The target is a DUF6415 family natural product biosynthesis protein from Streptomyces tendae, or possibly one domain of it. The binder is an antibody Fv, with each chain numbered sequentially.

Target sequence: MRETASLLLAPDAETPSPERLEILHLTLTGMVHVAIPEIEVASGKLPKDDIPRACALACVGEARMRLRLPSGETFEKQLALTTKLARSVRALADHCQTLGCAS

Starting design: VH: EVQLVESGGGLVQPGGSLRLSCAASGFNFRIYHMSWVRQAPGKGLEWVSLIKMGSGTTYYADSVKGRFTISRDNSKNTLYLQMNSLRAEDTAVYYCAREPFFGDGDSGAVWGQGTLVTVSS VL: DIQMTQSPSSLSASVGDRVTITCQASQDIEDKLNWYQQKPGKAPKLLIYDDVFLQTGVPSRFSGSGSGTDFTFTISSLQPEDIATYYCQQIYSEPRTFGQGTKVEIK

A model of the two together, with the target as the first chain:
Amino acid sequence: MRETASLLLAPDAETPSPERLEILHLTLTGMVHVAIPEIEVASGKLPKDDIPRACALACVGEARMRLRLPSGETFEKQLALTTKLARSVRALADHCQTLGCAS
Amino acid sequence: EVQLVESGGGLVQPGGSLRLSCAASGFNFRIYHMSWVRQAPGKGLEWVSLIKMGSGTTYYADSVKGRFTISRDNSKNTLYLQMNSLRAEDTAVYYCAREPFFGDGDSGAVWGQGTLVTVSS
Amino acid sequence: DIQMTQSPSSLSASVGDRVTITCQASQDIEDKLNWYQQKPGKAPKLLIYDDVFLQTGVPSRFSGSGSGTDFTFTISSLQPEDIATYYCQQIYSEPRTFGQGTKVEIK
Repeated sequence: MRETASLLLAPDAETPSPERLEILHLTLTGMVHVAIPEIEVASGKLPKDDIPRACALACVGEARMRLRLPSGETFEKQLALTTKLARSVRALADHCQTLGCAS
Repeated sequence: EVQLVESGGGLVQPGGSLRLSCAASGFNFRIYHMSWVRQAPGKGLEWVSLIKMGSGTTYYADSVKGRFTISRDNSKNTLYLQMNSLRAEDTAVYYCAREPFFGDGDSGAVWGQGTLVTVSS
Repeated sequence: DIQMTQSPSSLSASVGDRVTITCQASQDIEDKLNWYQQKPGKAPKLLIYDDVFLQTGVPSRFSGSGSGTDFTFTISSLQPEDIATYYCQQIYSEPRTFGQGTKVEIK
């Protein structure tokens, strides 16, 4: 998860080709879809006022909203959208680690 | 219904002190970051302070650091701003704000209606 | 501290016009930007949070876009009730600075 996100988020990340961007977008979308239910299951075991739970579910909510954003009409807009997904994947991985998501 | 109601504003002399309160209702207060934002008459918005959810780590604008103290009482659903060593430039409407949050299905920021603080001789 | 620069400071447009306001951050803030509407004598109202997300109850004619340092707020078809001052705010780091505001008027 973090390795794929780093392809867009690393300080030295190169701008992908349009074909590579499409693959990255699909891959990151799939990673978000896999991570969300894992975090929700782990969060369900915690009290509703648990702070790590609240932070993780906030990240899930943000990721869900990003999944609903329309595809970019241009390469630049699609790159910005895919970069947002990469940020969600990185954050979801961190929250999974904090909550002890099943491997 | 989510509500924030500020109180404690008024007229105070330079060098004086004032304590603002913000009563929160209709949401799980303890899991939200809370902030104070002010607006001088005829001017734009200025962020003043923030207290994070839970443990309550605090942050301040440079213009108020050392003079203002933000705090929260999660058992009373109340946010506070203690303002000491007040100056004329602190004259403003002070807004209490709940920061946006996704985790409980209520994602919106909410602002109170504000309380006026006037610092004048 | 991160400086937020809004453009323009004011604008005048006709009902039905597309209105665009820009906000530039002095450093990369990712997508951590809010947009607010304030009508005279009223508290600010959140319209858009985290760059692109429309607050519940806000009309779909309002939208946000951008990433990094350059952000755009758009009203696709200006309505008379949209007369207000609009502010951006970065929420990436403390202090959570505001832009200076953009006053929108009807011609």

The site is mostly helical, running from target Ile51 to Arg66 and taking in Lys84, Arg87 and nearby loops. All structures and binding effects here come from computation, not experiment. Each variant is compared with the working design, the best so far.

## Variant 1: Hydroxyl and amide

Heavy Phe102 to Tyr (CDR-H3) with light Asp31 to Asn (CDR-L1) weakens predicted binding. Phe102 lies against target Ala58, Gly61, Glu62 and Met65, while Asp31 forms salt bridges with target Arg66 and Lys84. Neutral Asn cannot supply that charge, a possible cause, but the variant has no reliable pose to check.

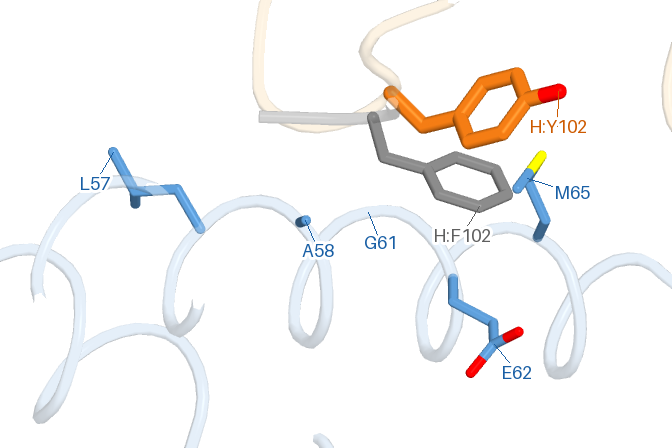
Heavy Phe102 to Tyr near target Ala58, Gly61, Glu62 and Met65, with the old side chain gray, the new orange and target residues blue. In every panel, a dashed line is a polar contact in that particular model; the description keeps to bonds found in a majority of the models.

## Variant 2: Neighboring aspartates

Light Asp50 to Glu and Asp51 to Val, in CDR-L2, are expected to reduce affinity. The placement becomes uncertain, but Glu would retain a negative charge near target Glu62, and Val cannot replace Asp51's salt bridge to target Lys84.

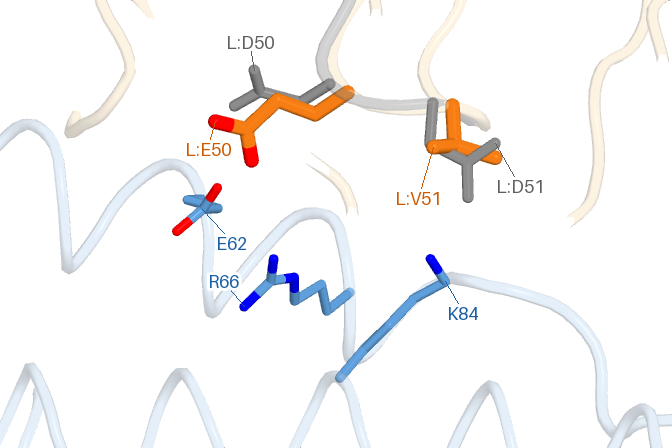
Light Asp50 to Glu and Asp51 to Val, overlaid on the earlier pose near target Glu62, Arg66 and Lys84.

## Variant 3: Light-chain rings

Light Tyr49 to Ser (framework) with light Phe53 to Leu (CDR-L2) is inferior by the score. Tyr49 grazes target Met65, and Phe53 covers Met65 and Arg66. Smaller side chains may leave this patch exposed, though no dependable pose emerges. The starting design stays.

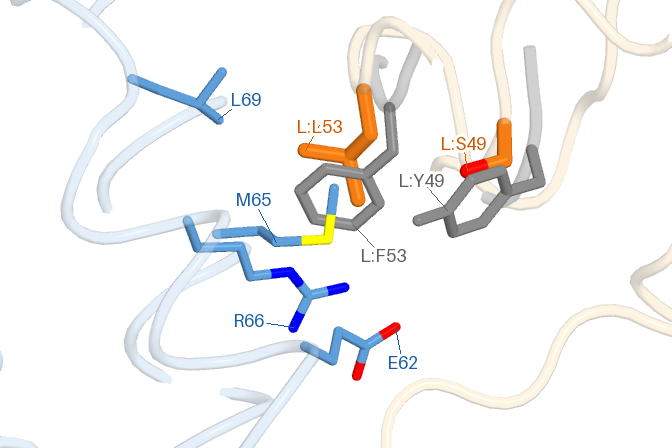
Light Tyr49 to Ser and Phe53 to Leu near target Met65, Arg66 and Leu69.

## Variant 4: Serine and glutamate

Predicted binding is stronger with heavy Tyr32 to Ser (CDR-H1) and light Asp51 to Glu. Neither residue at heavy 32 makes steady contact, and the longer Glu51 keeps the bridge to target Lys84. Elsewhere, heavy Ile31 reaches target Asp49, and target Arg87 trades a hydrogen bond with light Ser67 for a salt bridge with light Glu30. Credit cannot be divided, and both mutations enter the working design.

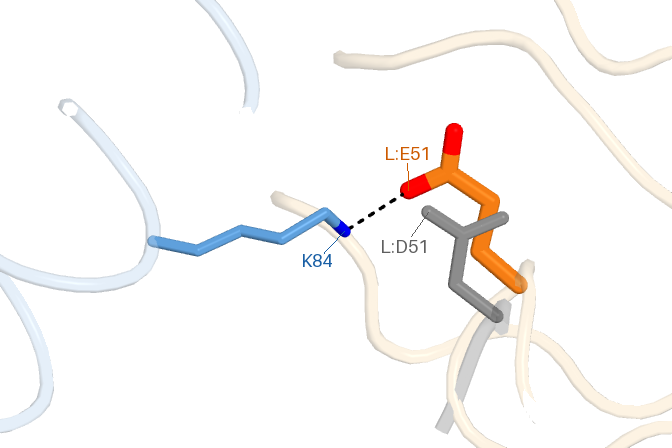
Light Asp51 to Glu beside target Lys84.

## Variant 5: Two heavy-chain loops

Heavy Ile31 to Leu (CDR-H1) and Gly103 to Glu (CDR-H3) are expected to enhance affinity, and both are kept. Leu meets target Asp49 and Ala54 just as Ile does, while Glu gives up Gly's faint contact with target Leu57 and Ala58. These contacts leave the gain unexplained.

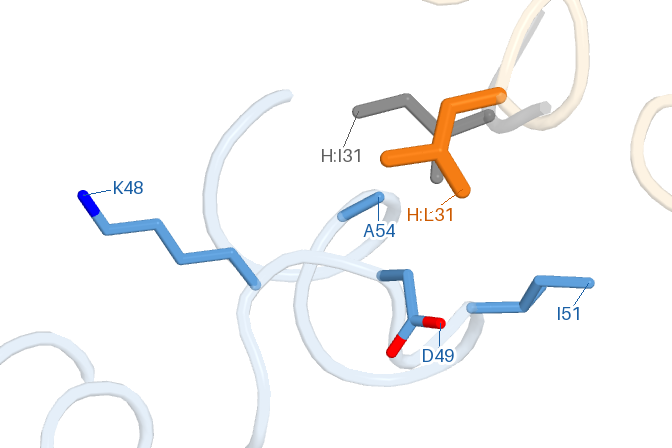
Heavy Ile31 to Leu near target Asp49, Ile51 and Ala54.

## Variant 6: Asparagine and leucine

Heavy Gly54 to Asn (CDR-H2) with Phe102 to Leu makes predicted binding much weaker. Position 54 still only brushes target Ile51. Leu102 keeps target Glu62 but loses Ala58, Gly61 and Met65, suggesting that a broad ring better suits this shallow surface.

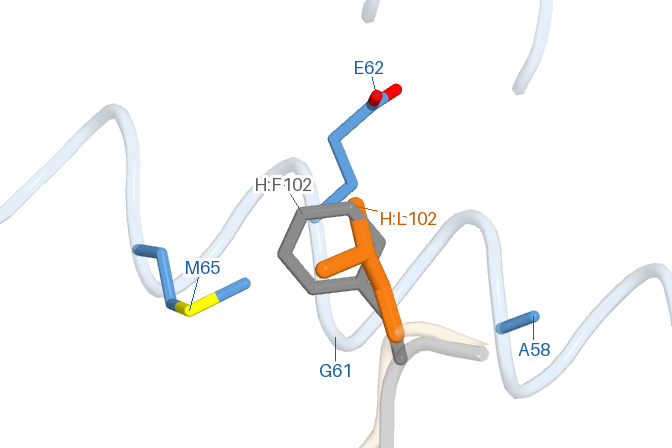
Heavy Phe102 to Leu near target Ala58, Gly61, Glu62 and Met65.

## Variant 7: Added bulk

Heavy Gly54 to Ile and Phe101 to Trp (CDR-H3) are predicted to be very damaging. Ile adds packing on target Asp49 and Ile51, and Trp keeps Phe's contacts with target Ala54 and Ala58. However, heavy Arg30 loses its hydrogen bond to the target Asp49 backbone, perhaps displaced by the extra bulk.

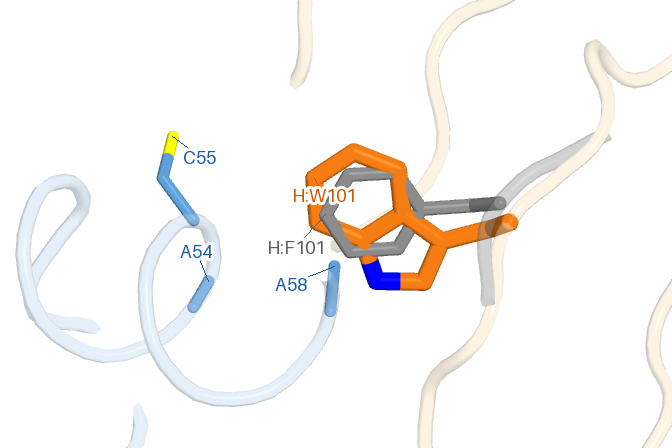
Heavy Phe101 to Trp near target Ala54, Cys55 and Ala58.

## Variant 8: Position 31 in both chains

Expected affinity falls sharply with heavy Leu31 to Ser and light Asp31 to Leu. No trustworthy pose results. Ser offers less surface to target Asp49 and Ala54, and Leu cannot pair with target Arg66 and Lys84, so either could be responsible.

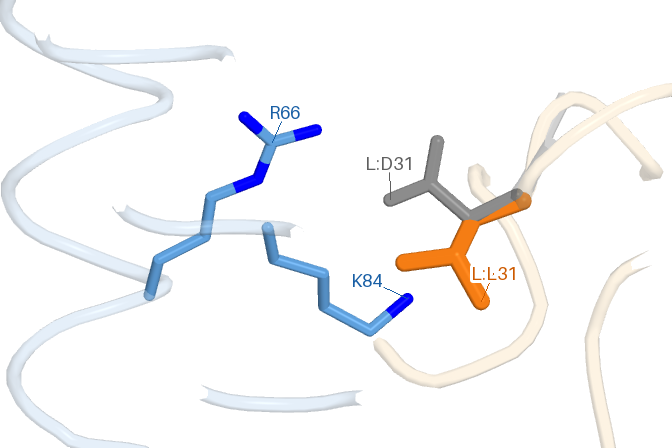
Light Asp31 to Leu, overlaid on the earlier pose near target Arg66 and Lys84.

## Variant 9: Leucine and tyrosine

Light Glu30 to Leu (CDR-L1) with Phe53 to Tyr is far inferior by the score. Leu still rests on target Arg87, but without a complementary charge. Tyr keeps target Met65 and Leu69 and exchanges packing on Arg66 for a hydrogen bond. Either change may be costly.

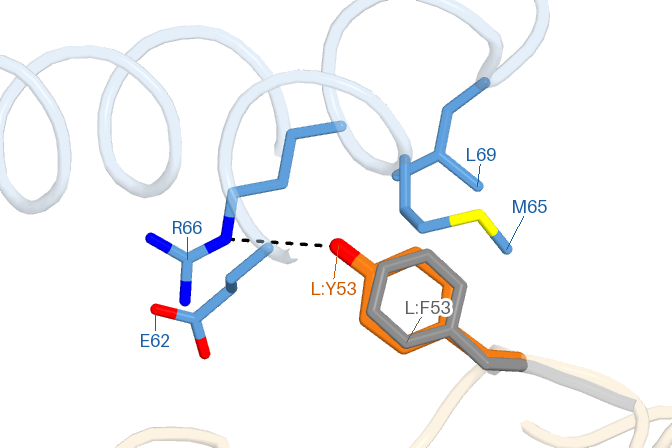
Light Phe53 to Tyr near target Met65, Arg66 and Leu69.

## Variant 10: Flexible side chains

With heavy Phe102 to Lys and light Phe53 to Met, predicted binding is much weaker. Of Phe102's partners, Lys retains only target Glu62, with no salt bridge. Met keeps target Met65 and Leu69 but loses Arg66. Flexible chains apparently cover these surfaces less well than rings.

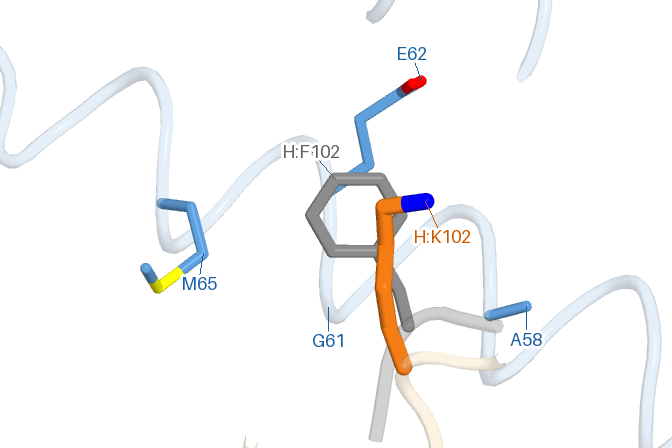
Heavy Phe102 to Lys near target Ala58, Gly61, Glu62 and Met65.

## Variant 11: A shift in charge

Heavy Pro100 to Lys (CDR-H3) and light Asp50 to Ser are predicted to be advantageous and join the working design. Heavy 100 has no steady contact before or after. Asp50 sits near the like charge of target Glu62, which neutral Ser merely grazes. Relieved repulsion is a plausible explanation, though Lys may contribute.

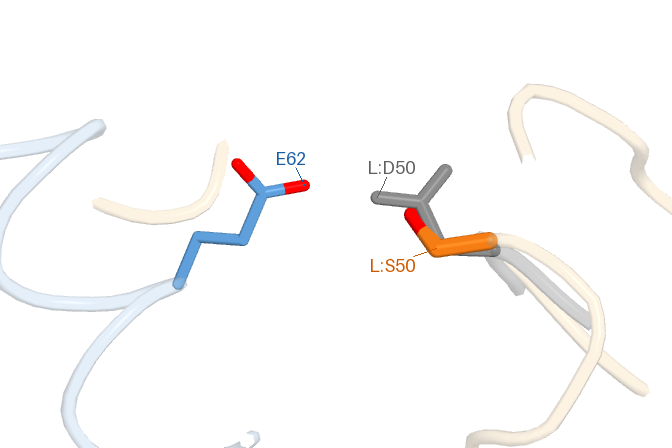
Light Asp50 to Ser beside target Glu62.

## Variant 12: A reversion

Heavy Glu103 to Gly is predicted to be tolerated, scoring about the same. Glu now skims target Ala54 and Ala58, and Gly skims Leu57 and Ala58. This hints that heavy Leu31 supplied the gain in variant 5. The working design keeps Glu.

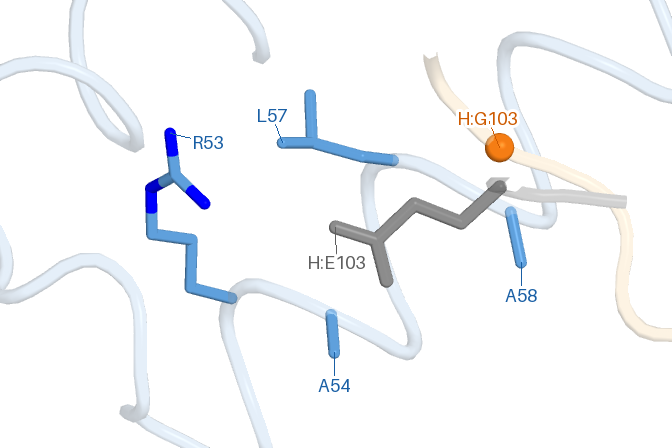
Heavy Glu103 to Gly near target Ala54, Leu57 and Ala58.

## Variant 13: One tyrosine in, one out

Heavy Phe101 to Tyr with light Tyr49 to Leu is expected to reduce affinity greatly. Heavy 101 leaves target Ala54 and Ala58, and light 49 leaves target Met65. Heavy Leu31 also loses its packing and heavy Arg30 its backbone hydrogen bond, so the damage may come from this wider shift.

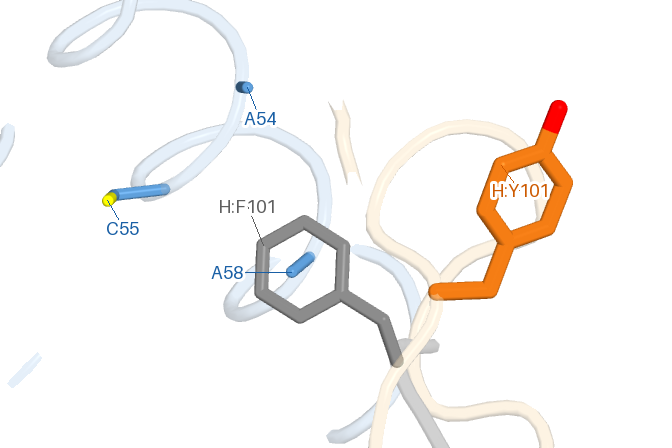
Heavy Phe101 to Tyr near target Ala54, Cys55 and Ala58.

## Variant 14: Adjacent phenylalanines

Heavy Phe101 to Ile and Phe102 to Trp leave predicted binding about unchanged and are not adopted. Ile loses target Ala54 and Ala58, and light Tyr49 slips off target Met65, yet Trp preserves all of Phe102's contacts. The larger ring may compensate.

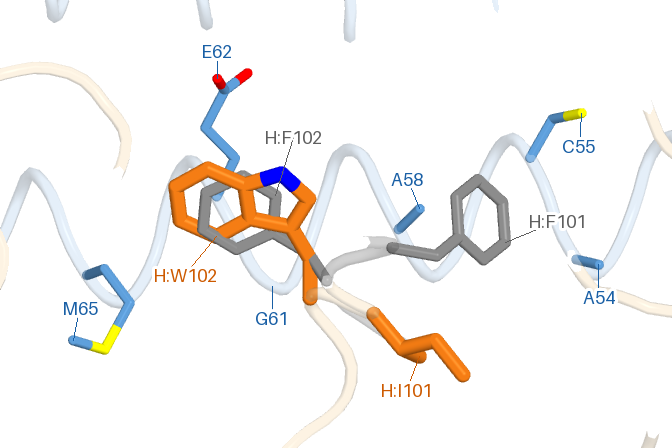
Heavy Phe101 to Ile and Phe102 to Trp along target Ala54, Ala58, Gly61, Glu62 and Met65.

## Variant 15: Tyrosine in CDR-H3

Heavy Glu103 to Tyr strengthens predicted binding and is carried forward. Where Glu makes only glancing contact, Tyr packs against target Gly61, Glu62 and Met65 and hydrogen-bonds to Glu62. Heavy Phe102 yields that patch and sits over target Ala54 and Ala58. This lone mutation probably helps by laying another ring along the helix, with a polar group suited to the acid.

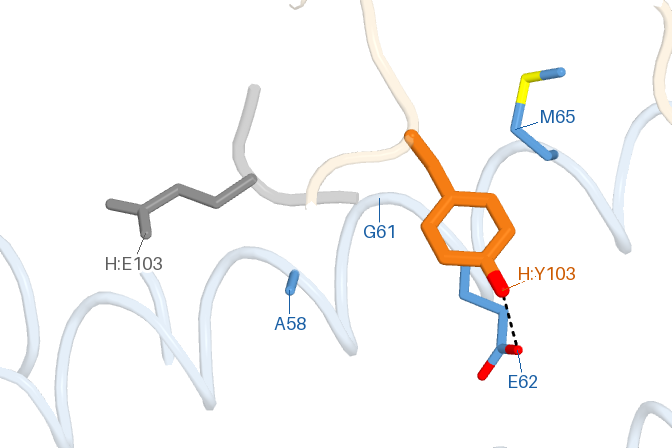
Heavy Glu103 to Tyr near target Gly61, Glu62 and Met65, with the old binder laid onto the new pose.

## Variant 16: Polar rings

Heavy Leu31 to His with light Phe53 to Tyr is predicted to be highly damaging. His gains a hydrogen bond to the target Asp49 backbone but loses Ile51, and Tyr stops packing on target Arg66. Heavy Arg30's salt bridge to Asp49 also goes, as does heavy Phe101's packing on target Ala54 and Cys55. The new bond apparently cannot offset these losses.

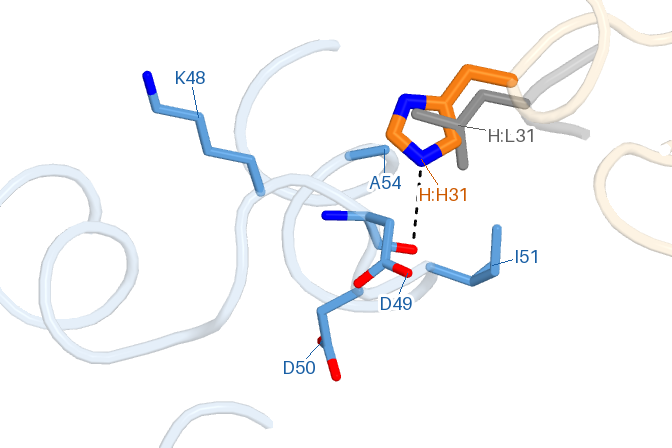
Heavy Leu31 to His near target Asp49, Ile51 and Ala54.

## The final design

Variant 15 is the best overall, with a confidently modelled interface and far stronger predicted binding than the start. It carries heavy Leu31, Ser32, Lys100 and Tyr103, and light Ser50 and Glu51.

Final sequence: VH: EVQLVESGGGLVQPGGSLRLSCAASGFNFRLSHMSWVRQAPGKGLEWVSLIKMGSGTTYYADSVKGRFTISRDNSKNTLYLQMNSLRAEDTAVYYCAREKFFYDGDSGAVWGQGTLVTVSS VL: DIQMTQSPSSLSASVGDRVTITCQASQDIEDKLNWYQQKPGKAPKLLIYSEVFLQTGVPSRFSGSGSGTDFTFTISSLQPEDIATYYCQQIYSEPRTFGQGTKVEIK

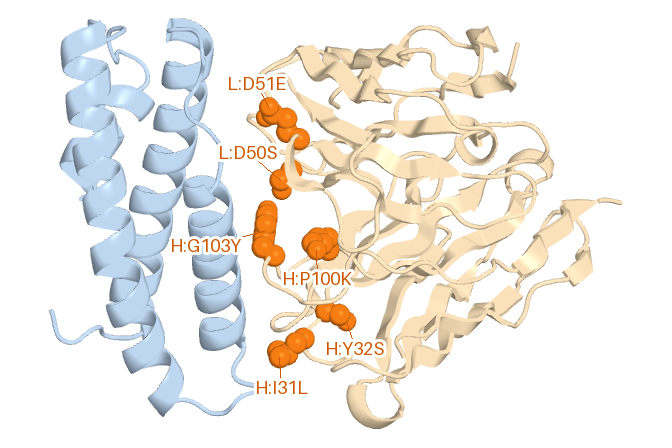
The final complex, with the target pale blue, the binder pale orange and side chains changed from the start as orange spheres.

The predictions favor aromatic rings at heavy 101 to 103 along the target helix from Ala54 to Met65, especially Tyr103 beside target Glu62. Nonpolar heavy Leu31 and Met53 cover target Ile51, while heavy Arg30 holds target Asp49. Light Phe53 suits target Met65, Arg66 and Leu69, and light Val52 also meets Leu69.

They also favor complementary charge: acids at light 31 and 51 for target Arg66 and Lys84, light Glu30 near target Arg87, and light Lys32 with a neutral light 50 near target Glu62.

They disfavor removing those acids, replacing light Phe53 or Tyr49, enlarging heavy Gly54, making heavy 31 polar, or putting a nonaromatic residue at heavy 102. These warnings all come from paired mutations, so each is provisional.